The target was the small subunit of a bacterial acetolactate synthase, the regulatory partner of an enzyme in branched-chain amino acid synthesis. Its site comprised a serine-rich helix, the edge of a neighbouring strand and a segment nearer the C-terminus. Every structure and outcome described here was computed, and none was measured.

Target sequence: MRHTLSILVKNEAGVLSSISGLFSGRGYNIESLTVAPTIDNAFSRITIVTTGDNAVIEQISKQLNRLINTIKVVELSGDDCIDRELILCKVTAKDEDRSEILRIAEIFHAQIIDVSPKTYTIEAIGDNRQITSLIELLRPIGIKEIVRSGKVAISRENQFISLNQKLGIGATDK

Starting minibinder, 78 residues: GEPSFDPVKGGKLEIKKSKDSAFIEYRYDIPKSGVNPTKELARFAKFLSQFDSELIALFMQVDPDEAVMTADLKLKHN

The predicted pose of the binder on its target:
Amino acid sequence: MRHTLSILVKNEAGVLSSISGLFSGRGYNIESLTVAPTIDNAFSRITIVTTGDNAVIEQISKQLNRLINTIKVVELSGDDCIDRELILCKVTAKDEDRSEILRIAEIFHAQIIDVSPKTYTIEAIGDNRQITSLIELLRPIGIKEIVRSGKVAISRENQFISLNQKLGIGATDK
Amino acid sequence: GEPSFDPVKGGKLEIKKSKDSAFIEYRYDIPKSGVNPTKELARFAKFLSQFDSELIALFMQVDPDEAVMTADLKLKHN
């Protein structure tokens, strides 16, 4: 089963090493990971997509919460969250392929953001299934380069991570 | 002391560095290397710590045949 974890942490350099060490040392798999600062640069949000049964995810969450720099760990699942990933995909644009590239882009509501004599570059935003399907359709045509943002996810309702609610403070020196 | 990193078999590391920033991309074939991406992320994180920098963004994606890791760093010293 695929699970999405949203982790709010202080200062990410040492925290990234701690999280990666935790997953690797226990044999947990990371399918994707993104890290970026929140509105408050003293804190970062980490989005991890991992696979395992519910018992494994419960263990991961408990162990993450024991790390010194972890503020909050939330599992985001199914209809409880909004999730997206952006890709930029440069494909070989041979004459015989150009119509097919355009049809694929249209099906996935993707945009062709750059055109050259030899390549088209496609921008797409979607969930994992949409992005995976798009990549598999483009692969036989020839993918020269692909860059992925990784999944970002946010809860749909009042289930959010708030520093002010949890800590009663903004940024901290400590 | 220069940052150093030995790619796994079939891996490629690219660094685009300027005065104030660095963008690092590490990409490798999982079946050919036999290296677990979660373990390799720990090695990549250690490599990033060798830069005197702030992490602006990090991304990792694992497909069945390829792992990609990127980092956008703000360098503290010119």

In the starting model, the binder's first helix lay against target Leu16, Ser20, Phe23, Ser24 and Ile30. Its third strand paired with the target's strand, with backbone hydrogen bonds from binder Leu58, Met60 and Val62 to target Val35, Leu33 and Glu31, respectively. Each variant was made from and compared with the reference, meaning the best design so far, which was initially this one.

R27K+L41K was a far poorer predicted binder and was dropped. Binder Arg27, in the second strand, had made no lasting contact with the target, while Leu41, in the first helix, had rested on target Ser20. The variant could not be placed reliably, so its contacts were unknown. Burying a lysine's charge at position 41 was a plausible cost, although the pair did not separate the two mutations.

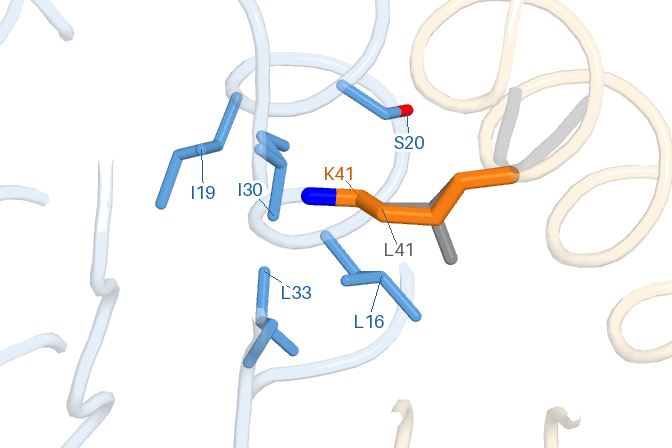
L41K overlaid on the reference pose near target Ser20, Ile30 and Leu33, with the old side chain gray, the new one orange and target residues blue. Throughout, dashed lines are the polar contacts of just the one model drawn; the text goes by what most predictions agree on, which may be fewer bonds.

L41Y+D63L was far inferior by the score. It put a large ring with a hydroxyl where binder Leu41 had met target Ser20, and removed the charge of third-strand Asp63, which had grazed target Arg148. No dependable pose emerged. Crowding at the helix or a lost attraction to the arginine could each have contributed.

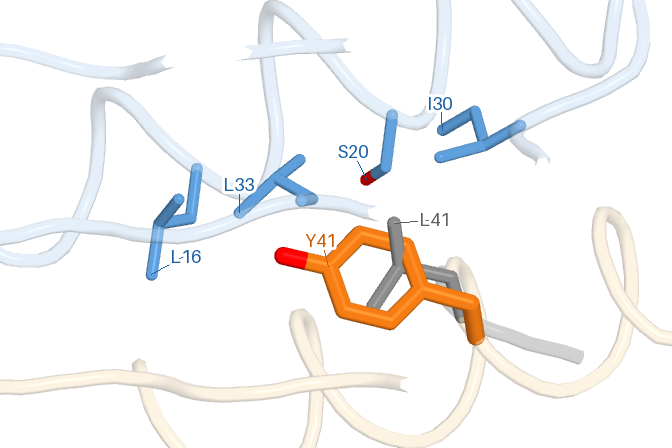
L41Y beside target Leu16, Ser20, Ile30 and Leu33.

With A57E+V62L, the modelled interface deteriorated. In the binder's third strand, Ala57 had lightly touched target Val35, and Val62 had both leaned on target Glu31 and paired with its backbone. The new arrangement was uncertain. A charge beside the nonpolar Val35 may have been unfavorable, as may the exchange of valine for a residue less inclined to form strands.

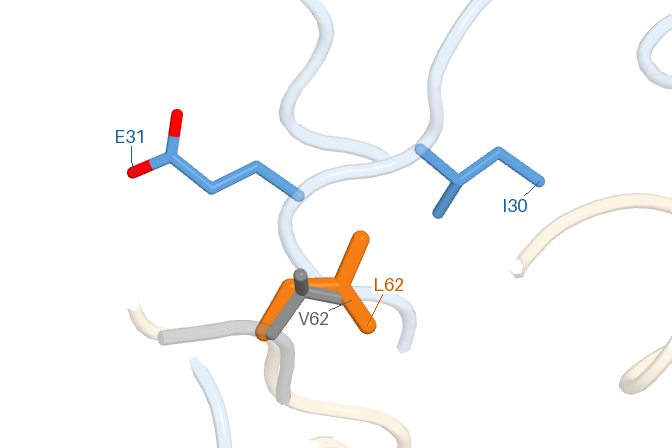
V62L overlaid on the reference pose beside target Ile30 and Glu31.

T38I+V62K was inferior to the reference by the score. Binder Thr38, in the first helix, had nestled against target Phe23, Ser24 and Ile30 and hydrogen-bonded to the backbone of Tyr28 and Ile30. Isoleucine keeps threonine's branching but lacks the hydroxyl for such bonds. That loss was only a candidate explanation, since no trustworthy pose was obtained and binder Val62 had changed too.

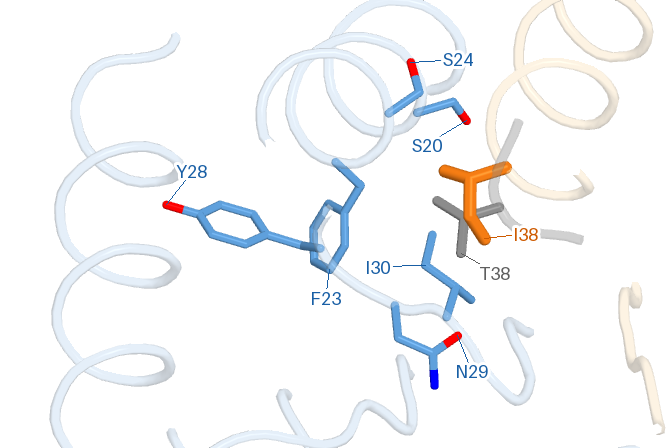
T38I among target Phe23, Ser24, Tyr28 and Ile30.

L41H alone gave a much poorer predicted binder. The leucine's contact with target Ser20 gave way to a complex with no well-defined arrangement, showing that a change at binder position 41 was enough to upset the prediction. Although serine is polar, target Ile30 and Leu33 lay nearby, so this spot probably suited an aliphatic side chain better than a polar ring.

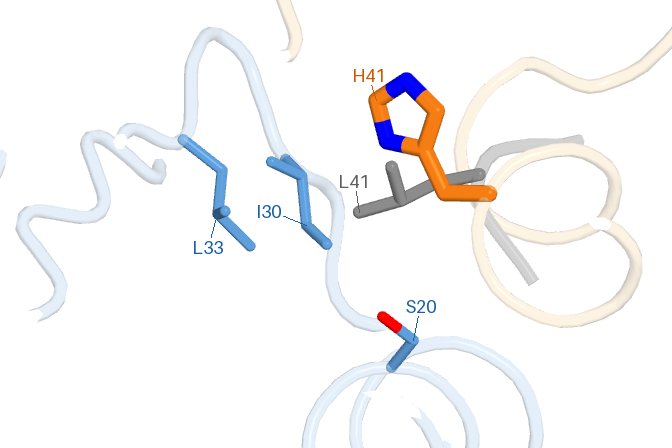
L41H with target Ser20, Ile30 and Leu33.

A57V left the score about level and was not kept. Binder Ala57 had only brushed target Val35, and valine made similarly faint contact with target Val35 and Ala36. Elsewhere, binder Thr38 lost its hydrogen bond to the backbone of target Tyr28. Position 57 seemed too peripheral for a little extra nonpolar surface to matter.

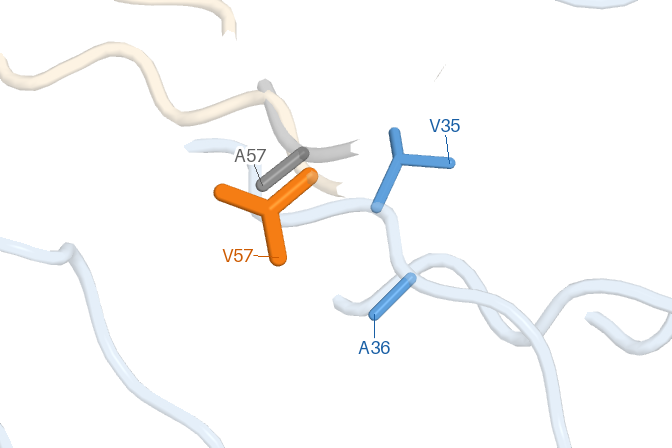
A57V next to target Val35 and Ala36.

F59I also made no appreciable difference to the score, and the reference stayed. Binder Phe59, in the third strand, had spread across target Arg148, Ser149 and Gly150, whereas isoleucine reached only Ser149. The ring's wider coverage of this polar stretch apparently added little.

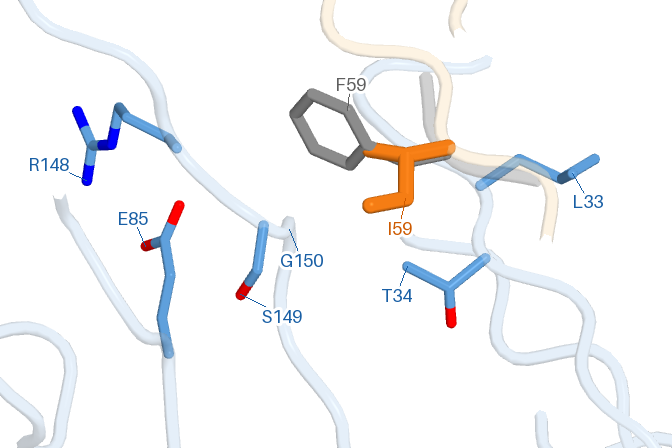
F59I near target Thr34, Arg148, Ser149 and Gly150.

The modelled interface deteriorated sharply with L41P. Binder Leu41 had sat against target Ser20, but the proline variant had no reliable placement. Proline lacks the amide hydrogen used in helical bonding, so it may have distorted the first helix as well as removing the leucine's fit.

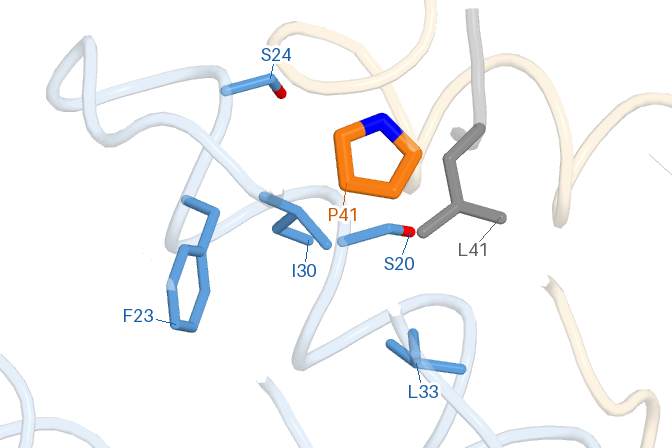
L41P overlaid on the reference pose near target Ser20, Phe23, Ile30 and Leu33.

S49D was a better predicted binder and became the reference. Binder Ser49, in the first helix, had no consistent partner on the target, whereas aspartate formed a hydrogen bond to target Ser17. A carboxylate reaches farther than a serine hydroxyl and is a good acceptor, which probably let this part of the helix engage the target.

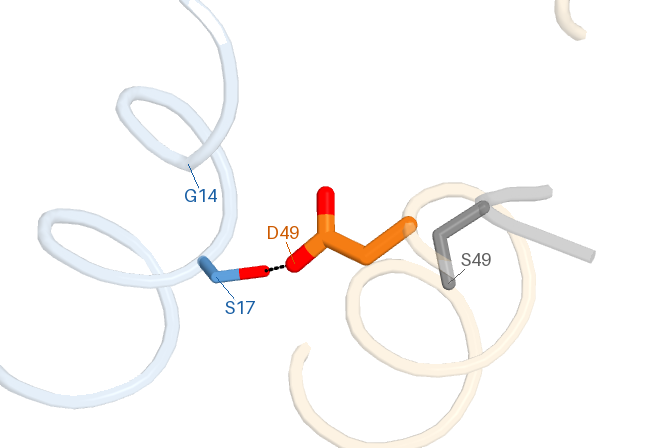
S49D beside target Gly14 and Ser17.

Built on that design, T38Y+I56L was far inferior by the score. Binder Thr38 had fitted against target Phe23, Ser24 and Ile30 while bonding to the Ile30 backbone, and third-strand Ile56 had only skimmed target Val35, Ala36 and Pro37. The variant's position on the target was unresolved. Tyrosine was probably too long to put its hydroxyl where threonine's had been, but an effect of I56L could not be excluded.

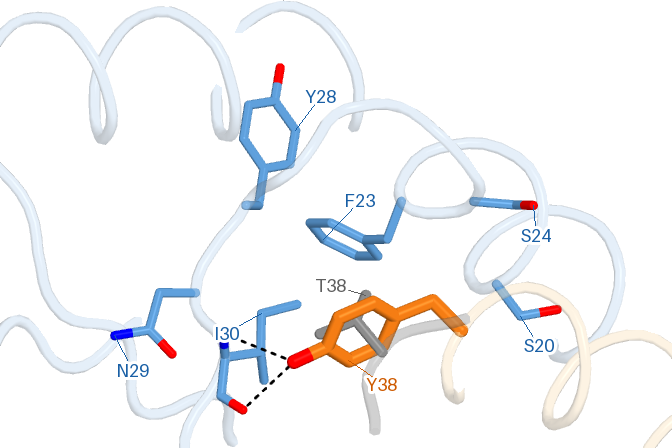
T38Y among target Phe23, Ser24, Tyr28 and Ile30.

M60F improved the modelled interface greatly and was carried forward with Asp49. Binder Met60 had contacted target Ile30 and Leu33 from the third strand. Phenylalanine preserved those contacts and the backbone bond to Leu33, and also reached target Ser32. Next door, binder Phe59 traded contact with target Thr34 for Arg148. The broad, rigid ring likely filled this largely nonpolar patch more fully than the flexible methionine.

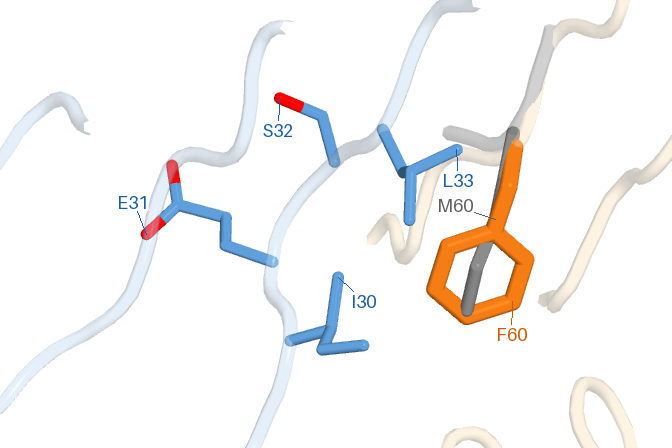
M60F against target Ile30, Glu31, Ser32 and Leu33.

L55D+A57T was roughly equal to the new reference by the score and was not adopted. In the third strand, binder Leu55 had lain against target Val35, while aspartate instead hydrogen-bonded to target Asn11 and touched Pro37. Binder Thr57, like the alanine before it, stayed at the margin. Among other shifts, binder Leu41 gained contact with target Leu33, binder Ala45 lost its backbone bond to target Ser17, and binder Glu54 switched to using its backbone to bond target Asn11. Gains and losses may have cancelled.

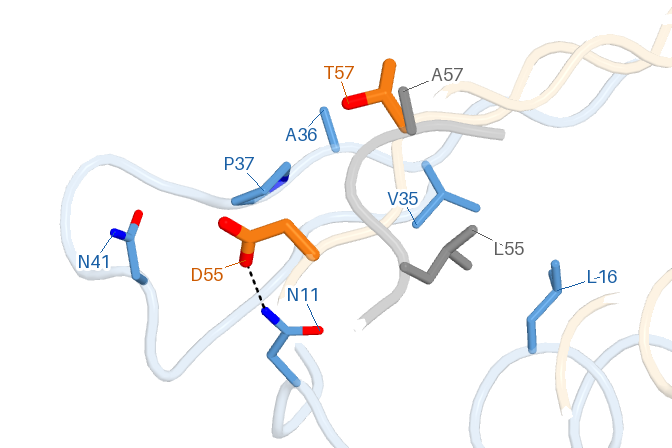
L55D+A57T near target Asn11, Val35, Ala36 and Pro37.

F59N+Q61V was superior by the score, and both mutations entered the reference. Binder Asn59 replaced the ring's contacts across target Arg148, Ser149 and Gly150 with a hydrogen bond to the Ser149 backbone. Binder Val61 kept the glutamine's contact with target Arg148 but not Ser32. Binder Leu41 and Leu55 also gained contact with target Leu33 and Leu16, respectively. The new bond or valine's preference for strands could have helped, but neither mutation was tested alone.

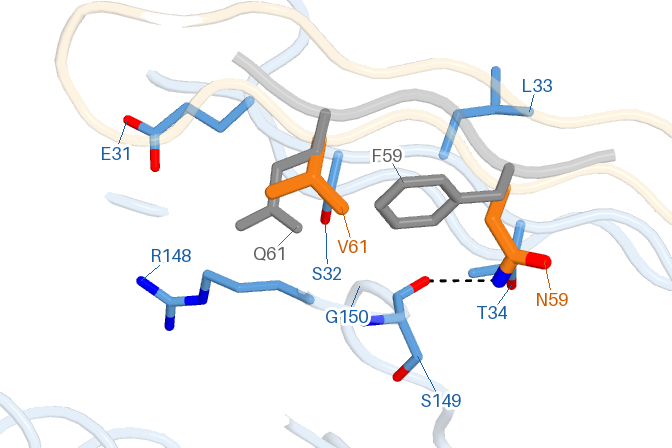
F59N+Q61V with target Ser32, Arg148, Ser149 and Gly150.

N36S+K39Q was a comparable predicted binder, leaving the reference unchanged. Binder Asn36, in a loop, had hydrogen-bonded to target Asn29, and the shorter serine found no regular partner. In the first helix, Gln39 touched target Ser24 as lightly as lysine had. The loop's hydrogen bond thus appeared dispensable, at least in this pairing.

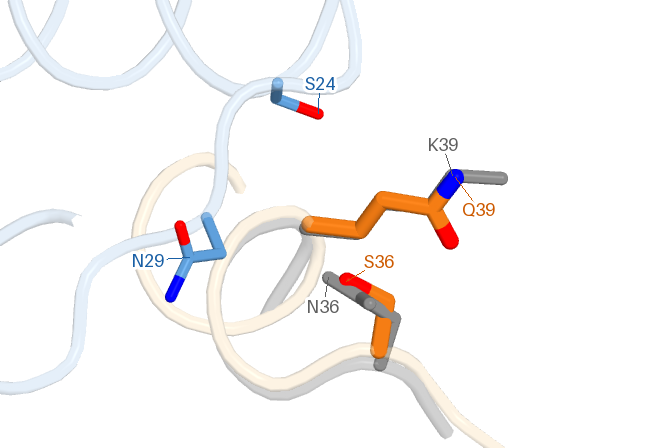
N36S+K39Q beside target Ser24 and Asn29.

With F60L, the modelled interface deteriorated severely. Binder Leu60 kept the backbone bond to target Leu33 and the contact with Ile30, but lost the ring's packing against Ser32 and Leu33. Binder Asn36 and Glu54 also lost their hydrogen bonds to target Asn29 and Asn11, and binder Leu55 parted from target Leu16. Being nonpolar was evidently not enough, and leucine probably lacked the reach to cover this patch.

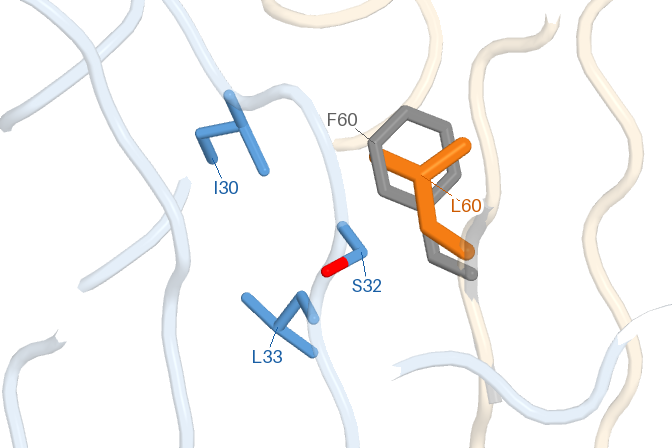
F60L against target Ile30, Ser32 and Leu33.

The best design overall carried S49D+F59N+M60F+Q61V. It was a far better predicted binder than the start, and its interface was modelled with confidence. That model also showed salt bridges from binder Arg27 to target Glu145 and from binder Asp63 to target Arg148.

Final sequence: GEPSFDPVKGGKLEIKKSKDSAFIEYRYDIPKSGVNPTKELARFAKFLDQFDSELIALNFVVDPDEAVMTADLKLKHN

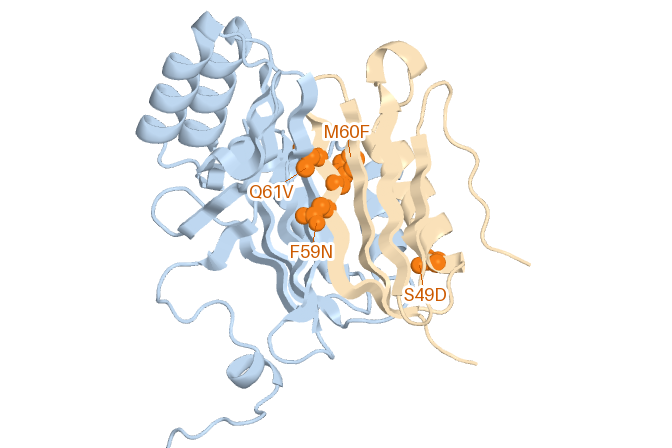
The whole final complex, with the target pale blue, the binder pale orange and side chains that differ from the start as orange spheres.

The predictions favored a binder that paired its strand, through positions 58, 60 and 62, with the backbone of target Val35, Leu33 and Glu31, and laid a helix along the target's helix. The clearest side-chain preferences on the binder were phenylalanine at 60 over target Ile30 and Leu33, leucine at 41 against target Ser20, and aspartate at 49 as an acceptor for target Ser17. Evidence from paired mutations also supported the small, hydroxyl-bearing Thr38, the branched Val62, and polar Asn59 together with Val61. Binder positions 36, 39, 55 and 57 tolerated some changes without gain. The predictions argued against charged, aromatic or proline residues at 41 and leucine at 60 and, less certainly, against larger side chains at 38 or 62 and glutamate at 57.